User: A tyrosine sits on a strand of my target, a glycosyl hydrolase from the Terrabacteria group, facing a 66-residue minibinder. How do the two proteins meet?

Target: MNRLFFLAPLTLCAALLGTAHASCAAPKDMNGVWRANDGGTYYVRQLGNQVWWLGQSSDGGKTWTHVFSGVRSGNTVKGTWADVPRGQVRSSGALTLTLSGVNSVLGFKRASATGGFGGSSWYMPCDDVILNPVP

Starting binder: MSEEDRAELRELQQQAEILREIIADHREGLAAAEAGSPAALQAARSIRSLEDNLRITLEYIEELQQ

Predicted starting complex, target first:
Amino acid sequence: MNRLFFLAPLTLCAALLGTAHASCAAPKDMNGVWRANDGGTYYVRQLGNQVWWLGQSSDGGKTWTHVFSGVRSGNTVKGTWADVPRGQVRSSGALTLTLSGVNSVLGFKRASATGGFGGSSWYMPCDDVILNPVP
Amino acid sequence: MSEEDRAELRELQQQAEILREIIADHREGLAAAEAGSPAALQAARSIRSLEDNLRITLEYIEELQQ
């Protein structure tokens, strides 16, 4: 019995039955709302092997807003992206992603891109229950 | 330690490694962003959230090894 257990009521939640390893469960696919290291927010839909998203800069998309359409094969997604109105930027290109996770999609990374794509690493902000409600 | 515990331990260790990589990528993004900008503020929040997830993962790993 660890003496610190009495001082940390938060460990009560962490000591739960094998299902409390993180503050939220890692998703099994790419569906959800993701944050990238470009400060942007990405609203991602995966339907079968098809993947779409709407991406927006941290000012609600006023600096840049873009869409993506691609195909997932295993842990790789290949597709194209294009800036759209709302944002000021007008570029487009190809984008290839590599997914990572243990029996889940914990995150994904940009493997390659053309057209000047800024984001390179995505994670799901599981502490934002409004964006990613716990099922 | 049971076979289930060993499998869970390996899974958590792999998760911790992936989280460290994601944290490094987001620290790189923070360093590239203009200080005080909305992008920098979001990057800092993201890193804090990721580091909390890593800390919880490491605490559970420690509990399984006892």
């Amino acid at each position: 019995m660890n003496r610190l257990f009495f001082l940390a009521p938060l460990t009560l939640c962490a000591a739960l039955l094998g299902t409390a390893h993180a503050s939220c469960a890692a998703p099994k696919d790419m569906n959800g709302v993701w944050r990238a290291n470009d400060g942007g927010t990405y609203y991602v839909r995966q339907l079968g092997n098809q993947v779409w998203w709407l991406g927006q800069s941290s000012d609600g998309g006023k600096t840049w807003t873009h869409v993506f359409s691609g195909v997932r094969s295993g842990n790789t997604v290949k597709g194209t992206w294009a800036d759209v109105p709302r944002g000021q930027v007008r570029s487009s290109g190809a984008l290839t992603l590599t997914l990572s996770g243990v029996n889940s999609v914990l995150g994904f990374k940009r493997a390659s891109a053309t057209g000047g794509f800024g984001g390179s690493s995505w994670y799901m902000p599981c502490d934002d229950v409004i964006l990613n409600p716990v099922p | 330690m049971s076979e289930e515990d060993r499998a869970e331990l390996r899974e958590l260790q792999q998760q911790a490694e992936i989280l460290r990589e994601i944290i490094a990528d987001h620290r790189e993004g923070l360093a590239a962003a203009e200080a005080g900008s909305p992008a920098a503020l979001q990057a800092a929040r993201s890193i804090r959230s990721l580091e909390d997830n890593l800390r919880i993962t490491l605490e559970y790993i420690e509990e399984l090894q006892q």

Reply: That is target Y123, which both binder helices touch. The first helix also lies against target V102, L106, K109, S121 and N37, and the second against R35, S58 and D127. All structures and mutation effects here are computed predictions, not measurements.

User: Is the I56R, Y60Q variant a stronger binder?

Reply: Yes, it is predicted to be stronger, and it becomes the working design. On the second helix, I56 grazes target H21 and R56 grazes target C24, while neither residue at 60 makes lasting contact. These contacts don't explain the gain.

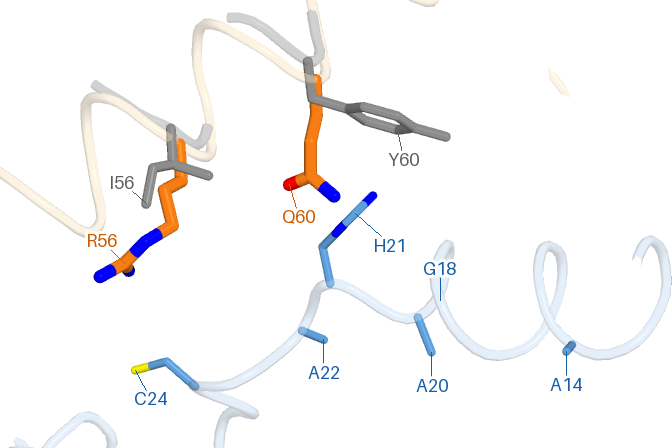
I56R and Y60Q near target H21 and C24, with old side chains gray, new ones orange and target residues blue. Only one of the repeated predictions is pictured each time, with dashes for its possible hydrogen bonds; only those that persist from model to model count as bonds in the text.

User: How do E11A and D25M affect the bound state?

Reply: It is greatly destabilised in the prediction, with no reliable placement of the binder. On the first helix, E11 rests on target V102. D25 forms a salt bridge with target K109 and hydrogen-bonds to S121 and, through backbone, N37. Methionine cannot replace that charge, a plausible cause, though this step doesn't separate the mutations.

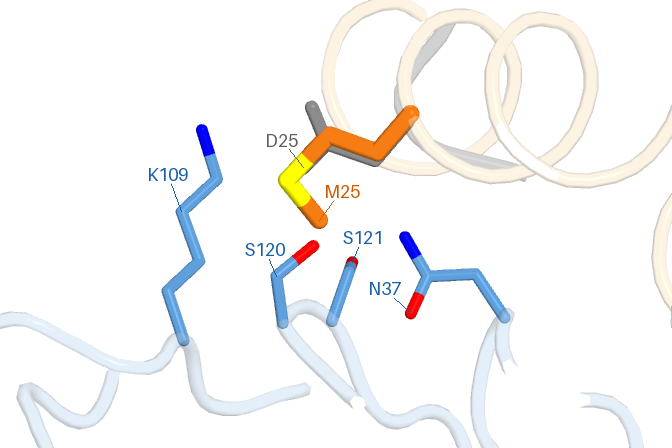
D25M laid onto the working design's pose, near target N37, K109 and S121.

User: Claim: E11D with L19F binds better than the working design. Agree or disagree?

Reply: Disagree; predicted binding is about equal, so neither is kept. The shorter D11 still reaches target V102, while F19 only brushes target L106, where leucine nestles. Binder H26 also loses its packing against target S121, and binder S49 its hydrogen bond to target D127, at no evident net cost.

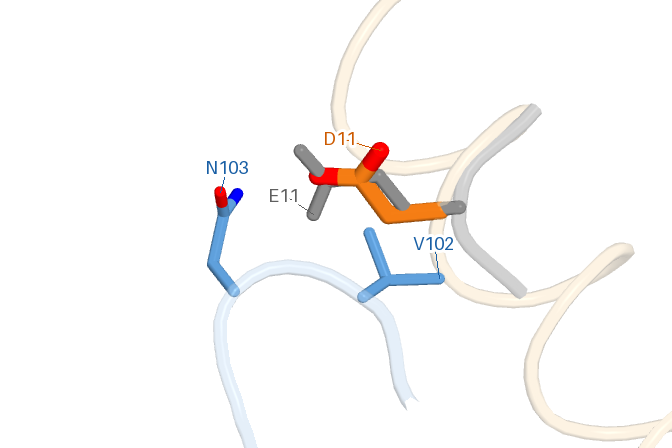
E11D beside target V102 and N103.

User: Might P38A with Q42M make this a weaker binder?

Reply: Not weaker, just equivalent in the model, and the working design stays. On the second helix, A38 touches target S58 as proline does. Q42 hydrogen-bonds to target R35 and contacts G39, whereas M42 lies against R35 and S58. Packing may compensate for the lost bond.

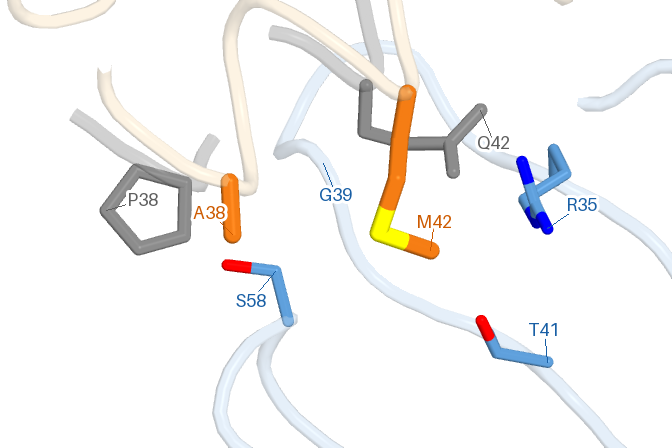
P38A and Q42M near target R35, G39 and S58.

User: Does I22N with H26A bind more strongly?

Reply: No, it is predicted to be weaker and is dropped. N22 hydrogen-bonds to the backbone of target L106 and meets Y123, both of which isoleucine only skims. But H26 fits against target A36, N37, S121 and Y123, and alanine retains only Y123. The binder shifts, and its L19, E21 and D25 each lose an interaction. Removing the ring may unseat the first helix, though N22 could contribute.

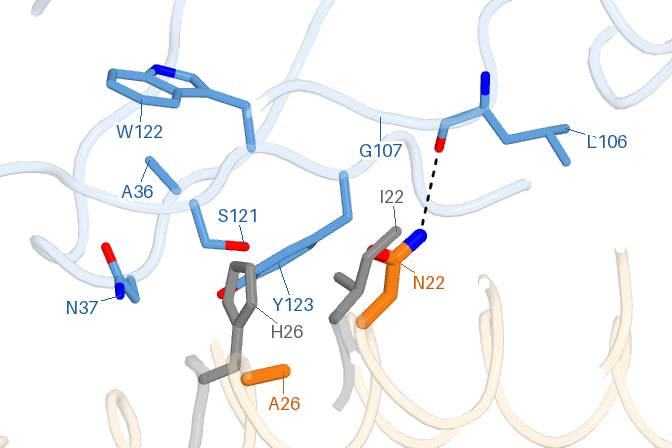
I22N and H26A among target N37, L106, S121 and Y123.

User: How would you characterise the impact of S46H on the bound state?

Reply: The modelled complex is strongly destabilised, so serine stays. S46, on the second helix, sits against target Y123. Histidine reaches target R35 and P125 too, but binder A39 loses its backbone hydrogen bond to target S58. The ring probably takes too much room and disturbs the helix's seating.

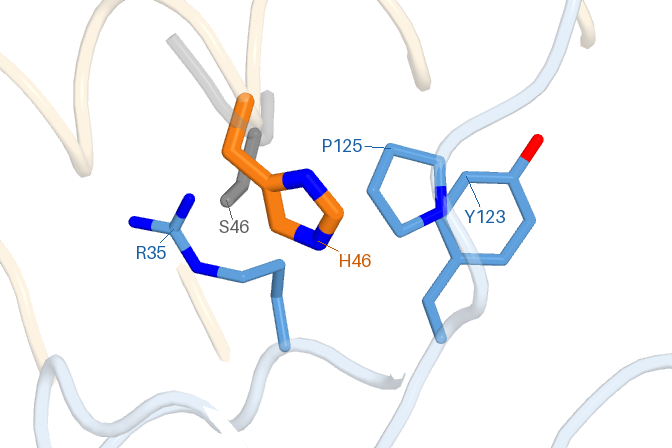
S46H beside target R35, Y123 and P125.

User: Claim: H26R with A39E improves on the working design. Agree?

Reply: Disagree; it is predicted to bind far worse, with no dependable pose. A long, charged arginine may not fit the histidine's niche by target A36 and N37, and glutamate may crowd the spot where A39's backbone bonds to target S58. Either could be responsible, and neither is kept.

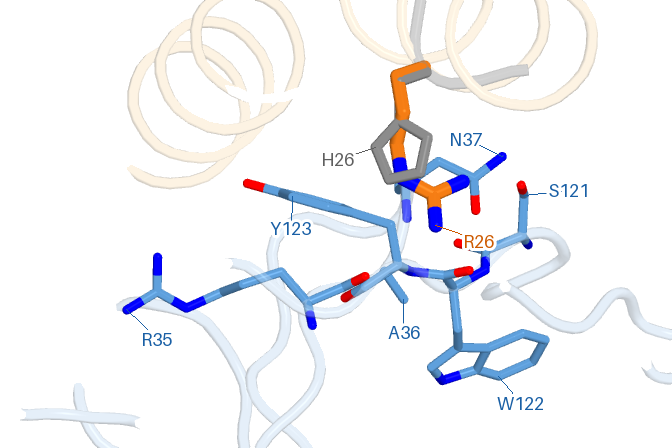
H26R laid onto the working design's pose, near target A36, N37, S121 and Y123.

User: I wonder whether D25Y weakens binding.

Reply: Yes, predicted binding is far weaker, with no convincing bound arrangement, so aspartate stays. This step isolates position 25. A bulky, neutral ring seems unable to replace a small acid that pairs with target K109 and hydrogen-bonds to target S121.

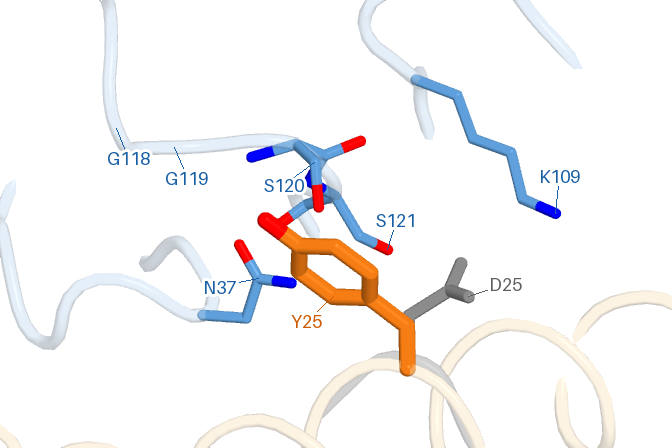
D25Y laid onto the working design's pose, near target N37, K109 and S121.

User: Is the H26M, Q42R variant a stronger binder?

Reply: No, it is computed to be much weaker and is discarded. Its position on the target is uncertain, so only the old contacts offer clues. Methionine lacks the flat, polar ring that H26 sets against target S121 and Y123, and arginine puts a positive charge where Q42 bonds to the positive target R35. Both could hurt.

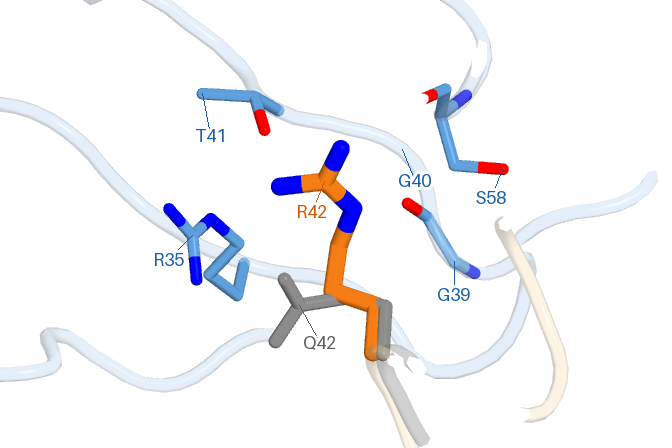
Q42R laid onto the working design's pose, near target R35, G39 and S58.

User: What does A43I do to the bound state?

Reply: It stabilises the predicted complex and joins the working design. Alanine at this second-helix position has no consistent contact, while isoleucine reaches target N37, D38 and G39. The larger, nonpolar side chain probably fills vacant space, outweighing the loss of binder E21's salt bridge to target K109.

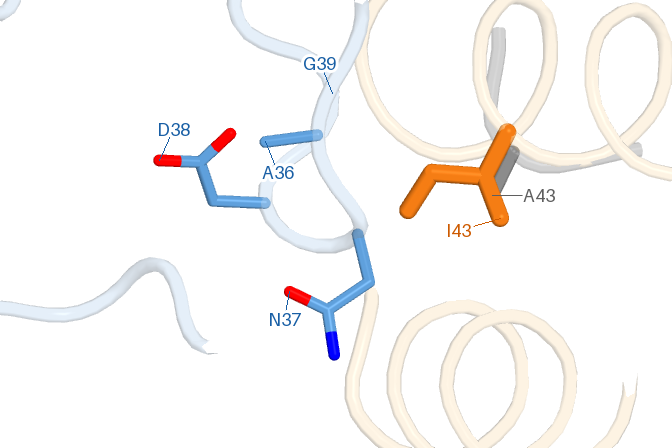
A43I beside target N37, D38 and G39.

User: Claim: P38Y with L50F makes a better binder. Agree or disagree?

Reply: Disagree; modelled binding is far worse, and both are left behind. Y38 keeps proline's contact with target S58 and adds D59. F50 meets target Y123 as leucine does, but binder L19 moves from target L106 to Y123. The added rings may distort the fit, though the contacts don't clearly explain so large a drop.

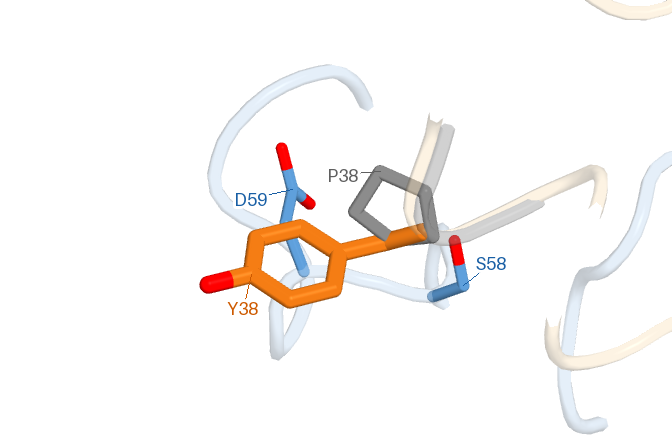
P38Y beside target S58 and D59.

User: Would S46T with D52R make the binder weaker?

Reply: Not weaker; stronger, in fact, by prediction, and both enter the working design. S46 by now only grazes target R35, while threonine, larger by just a methyl group, fits against R35 and Y123. Further along the helix, D52 sits near the equally negative target D127, and arginine turns that repulsion into a salt bridge. Both look helpful, but their shares are unknown.

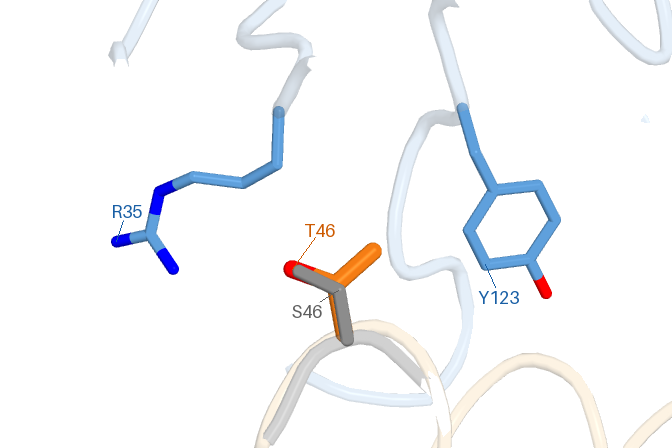
S46T beside target R35 and Y123.

User: Does D25P with G29I give a stronger binder?

Reply: No, a far weaker one is expected, and the working design stands. Proline touches target N37 but gives up aspartate's salt bridge and hydrogen bonds. G29 lightly brushes target N37, whereas I29 meets S58. The pose changes: binder E11 and Q14 leave target V102, and binder E17 pairs with target K109. The missing acid, proline's strain on the helix and bulk at 29 could all contribute.

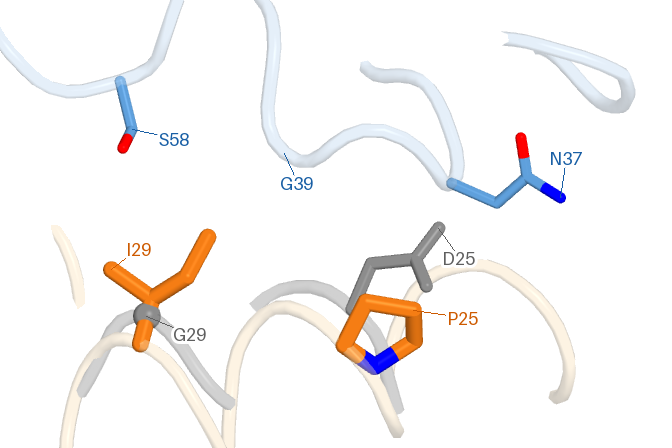
D25P and G29I near target N37, G39 and S58, with the old binder laid onto the new pose.

User: How do L50W and R52G affect the bound state?

Reply: It is severely destabilised in the model, which finds no trustworthy pose, so neither carries forward. Tryptophan may be too large for leucine's place against target Y123. Glycine removes the salt bridge to target D127 and tends to loosen helices. This step cannot tell those effects apart.

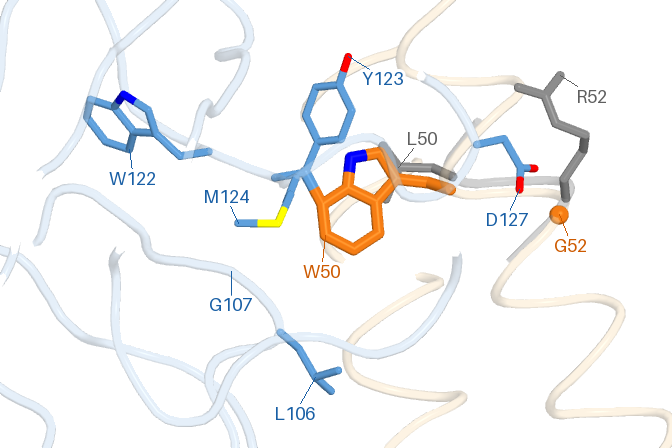
L50W and R52G near target L106, Y123 and D127.

User: Claim: D25E with I43L beats the working design. Agree?

Reply: Disagree; the two are predicted to bind about equally, so D25 and I43 remain. Glutamate preserves the salt bridge to target K109 and the bonds to N37 and S121, suggesting that charge matters more here than exact length. Leucine covers target N37 and G39 but misses D38, and binder H26 gains a hydrogen bond to target S121.

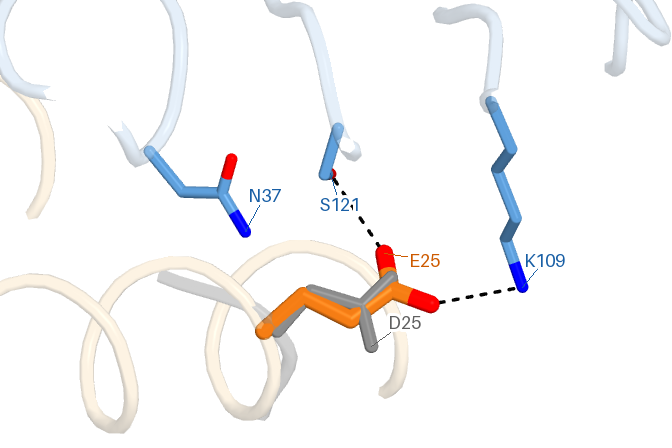
D25E beside target N37, K109 and S121.

User: Can you tell me if Q14M with L50M weakens binding?

Reply: Predicted binding is no weaker, just equivalent, and neither is adopted. M14 rests on target V102 as glutamine does, and M50 on target Y123 as leucine does. Flexible methionine apparently adapts to both spots without adding anything.

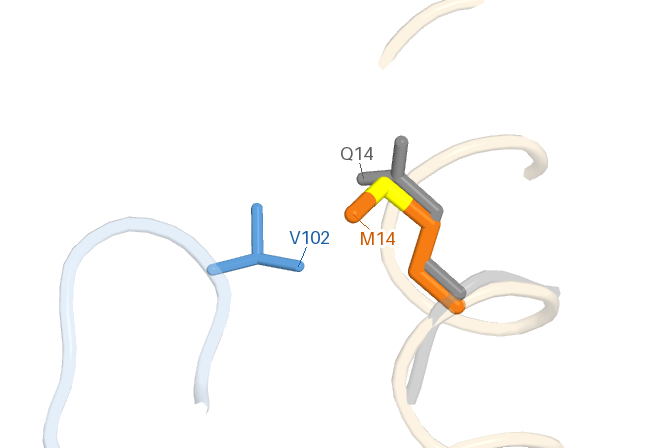
Q14M beside target V102.

User: Which design ranks highest overall?

Reply: The one carrying A43I, S46T, D52R, I56R and Y60Q. It is predicted to bind far better than the start, with a confidently modelled interface.

Its sequence: MSEEDRAELRELQQQAEILREIIADHREGLAAAEAGSPAALQIARTIRSLERNLRRTLEQIEELQQ

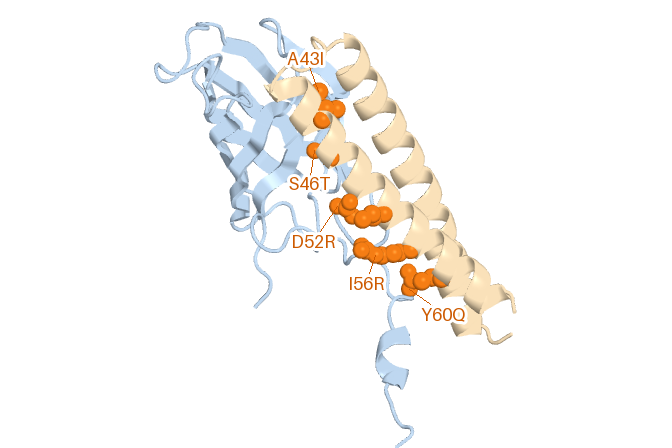
The whole final complex, with the target pale blue, the binder pale orange and side chains that differ from the start as orange spheres.

User: What does this target want from a binder?

Reply: On the first helix, the predictions favor an acid at 25, aspartate or glutamate, to engage target K109 and S121. They also favor keeping histidine at 26, although it is only ever replaced alongside another mutation. Binder E11, Q14, I18 and L19 cover the nonpolar patch around target V102 and L106, with some latitude at 11, 14 and 19.

On the second helix, they favor a branched nonpolar residue at 43 against target N37 and G39, and leucine or methionine at 50 against target Y123. A compact threonine at 46 is favored together with arginine at 52, opposite target D127.

They argue against losing the acid at 25 or placing histidine at 46. Less certainly, because the evidence comes from paired mutations, they also disfavor aromatic rings at 38 and 50, and arginine at 42 facing target R35.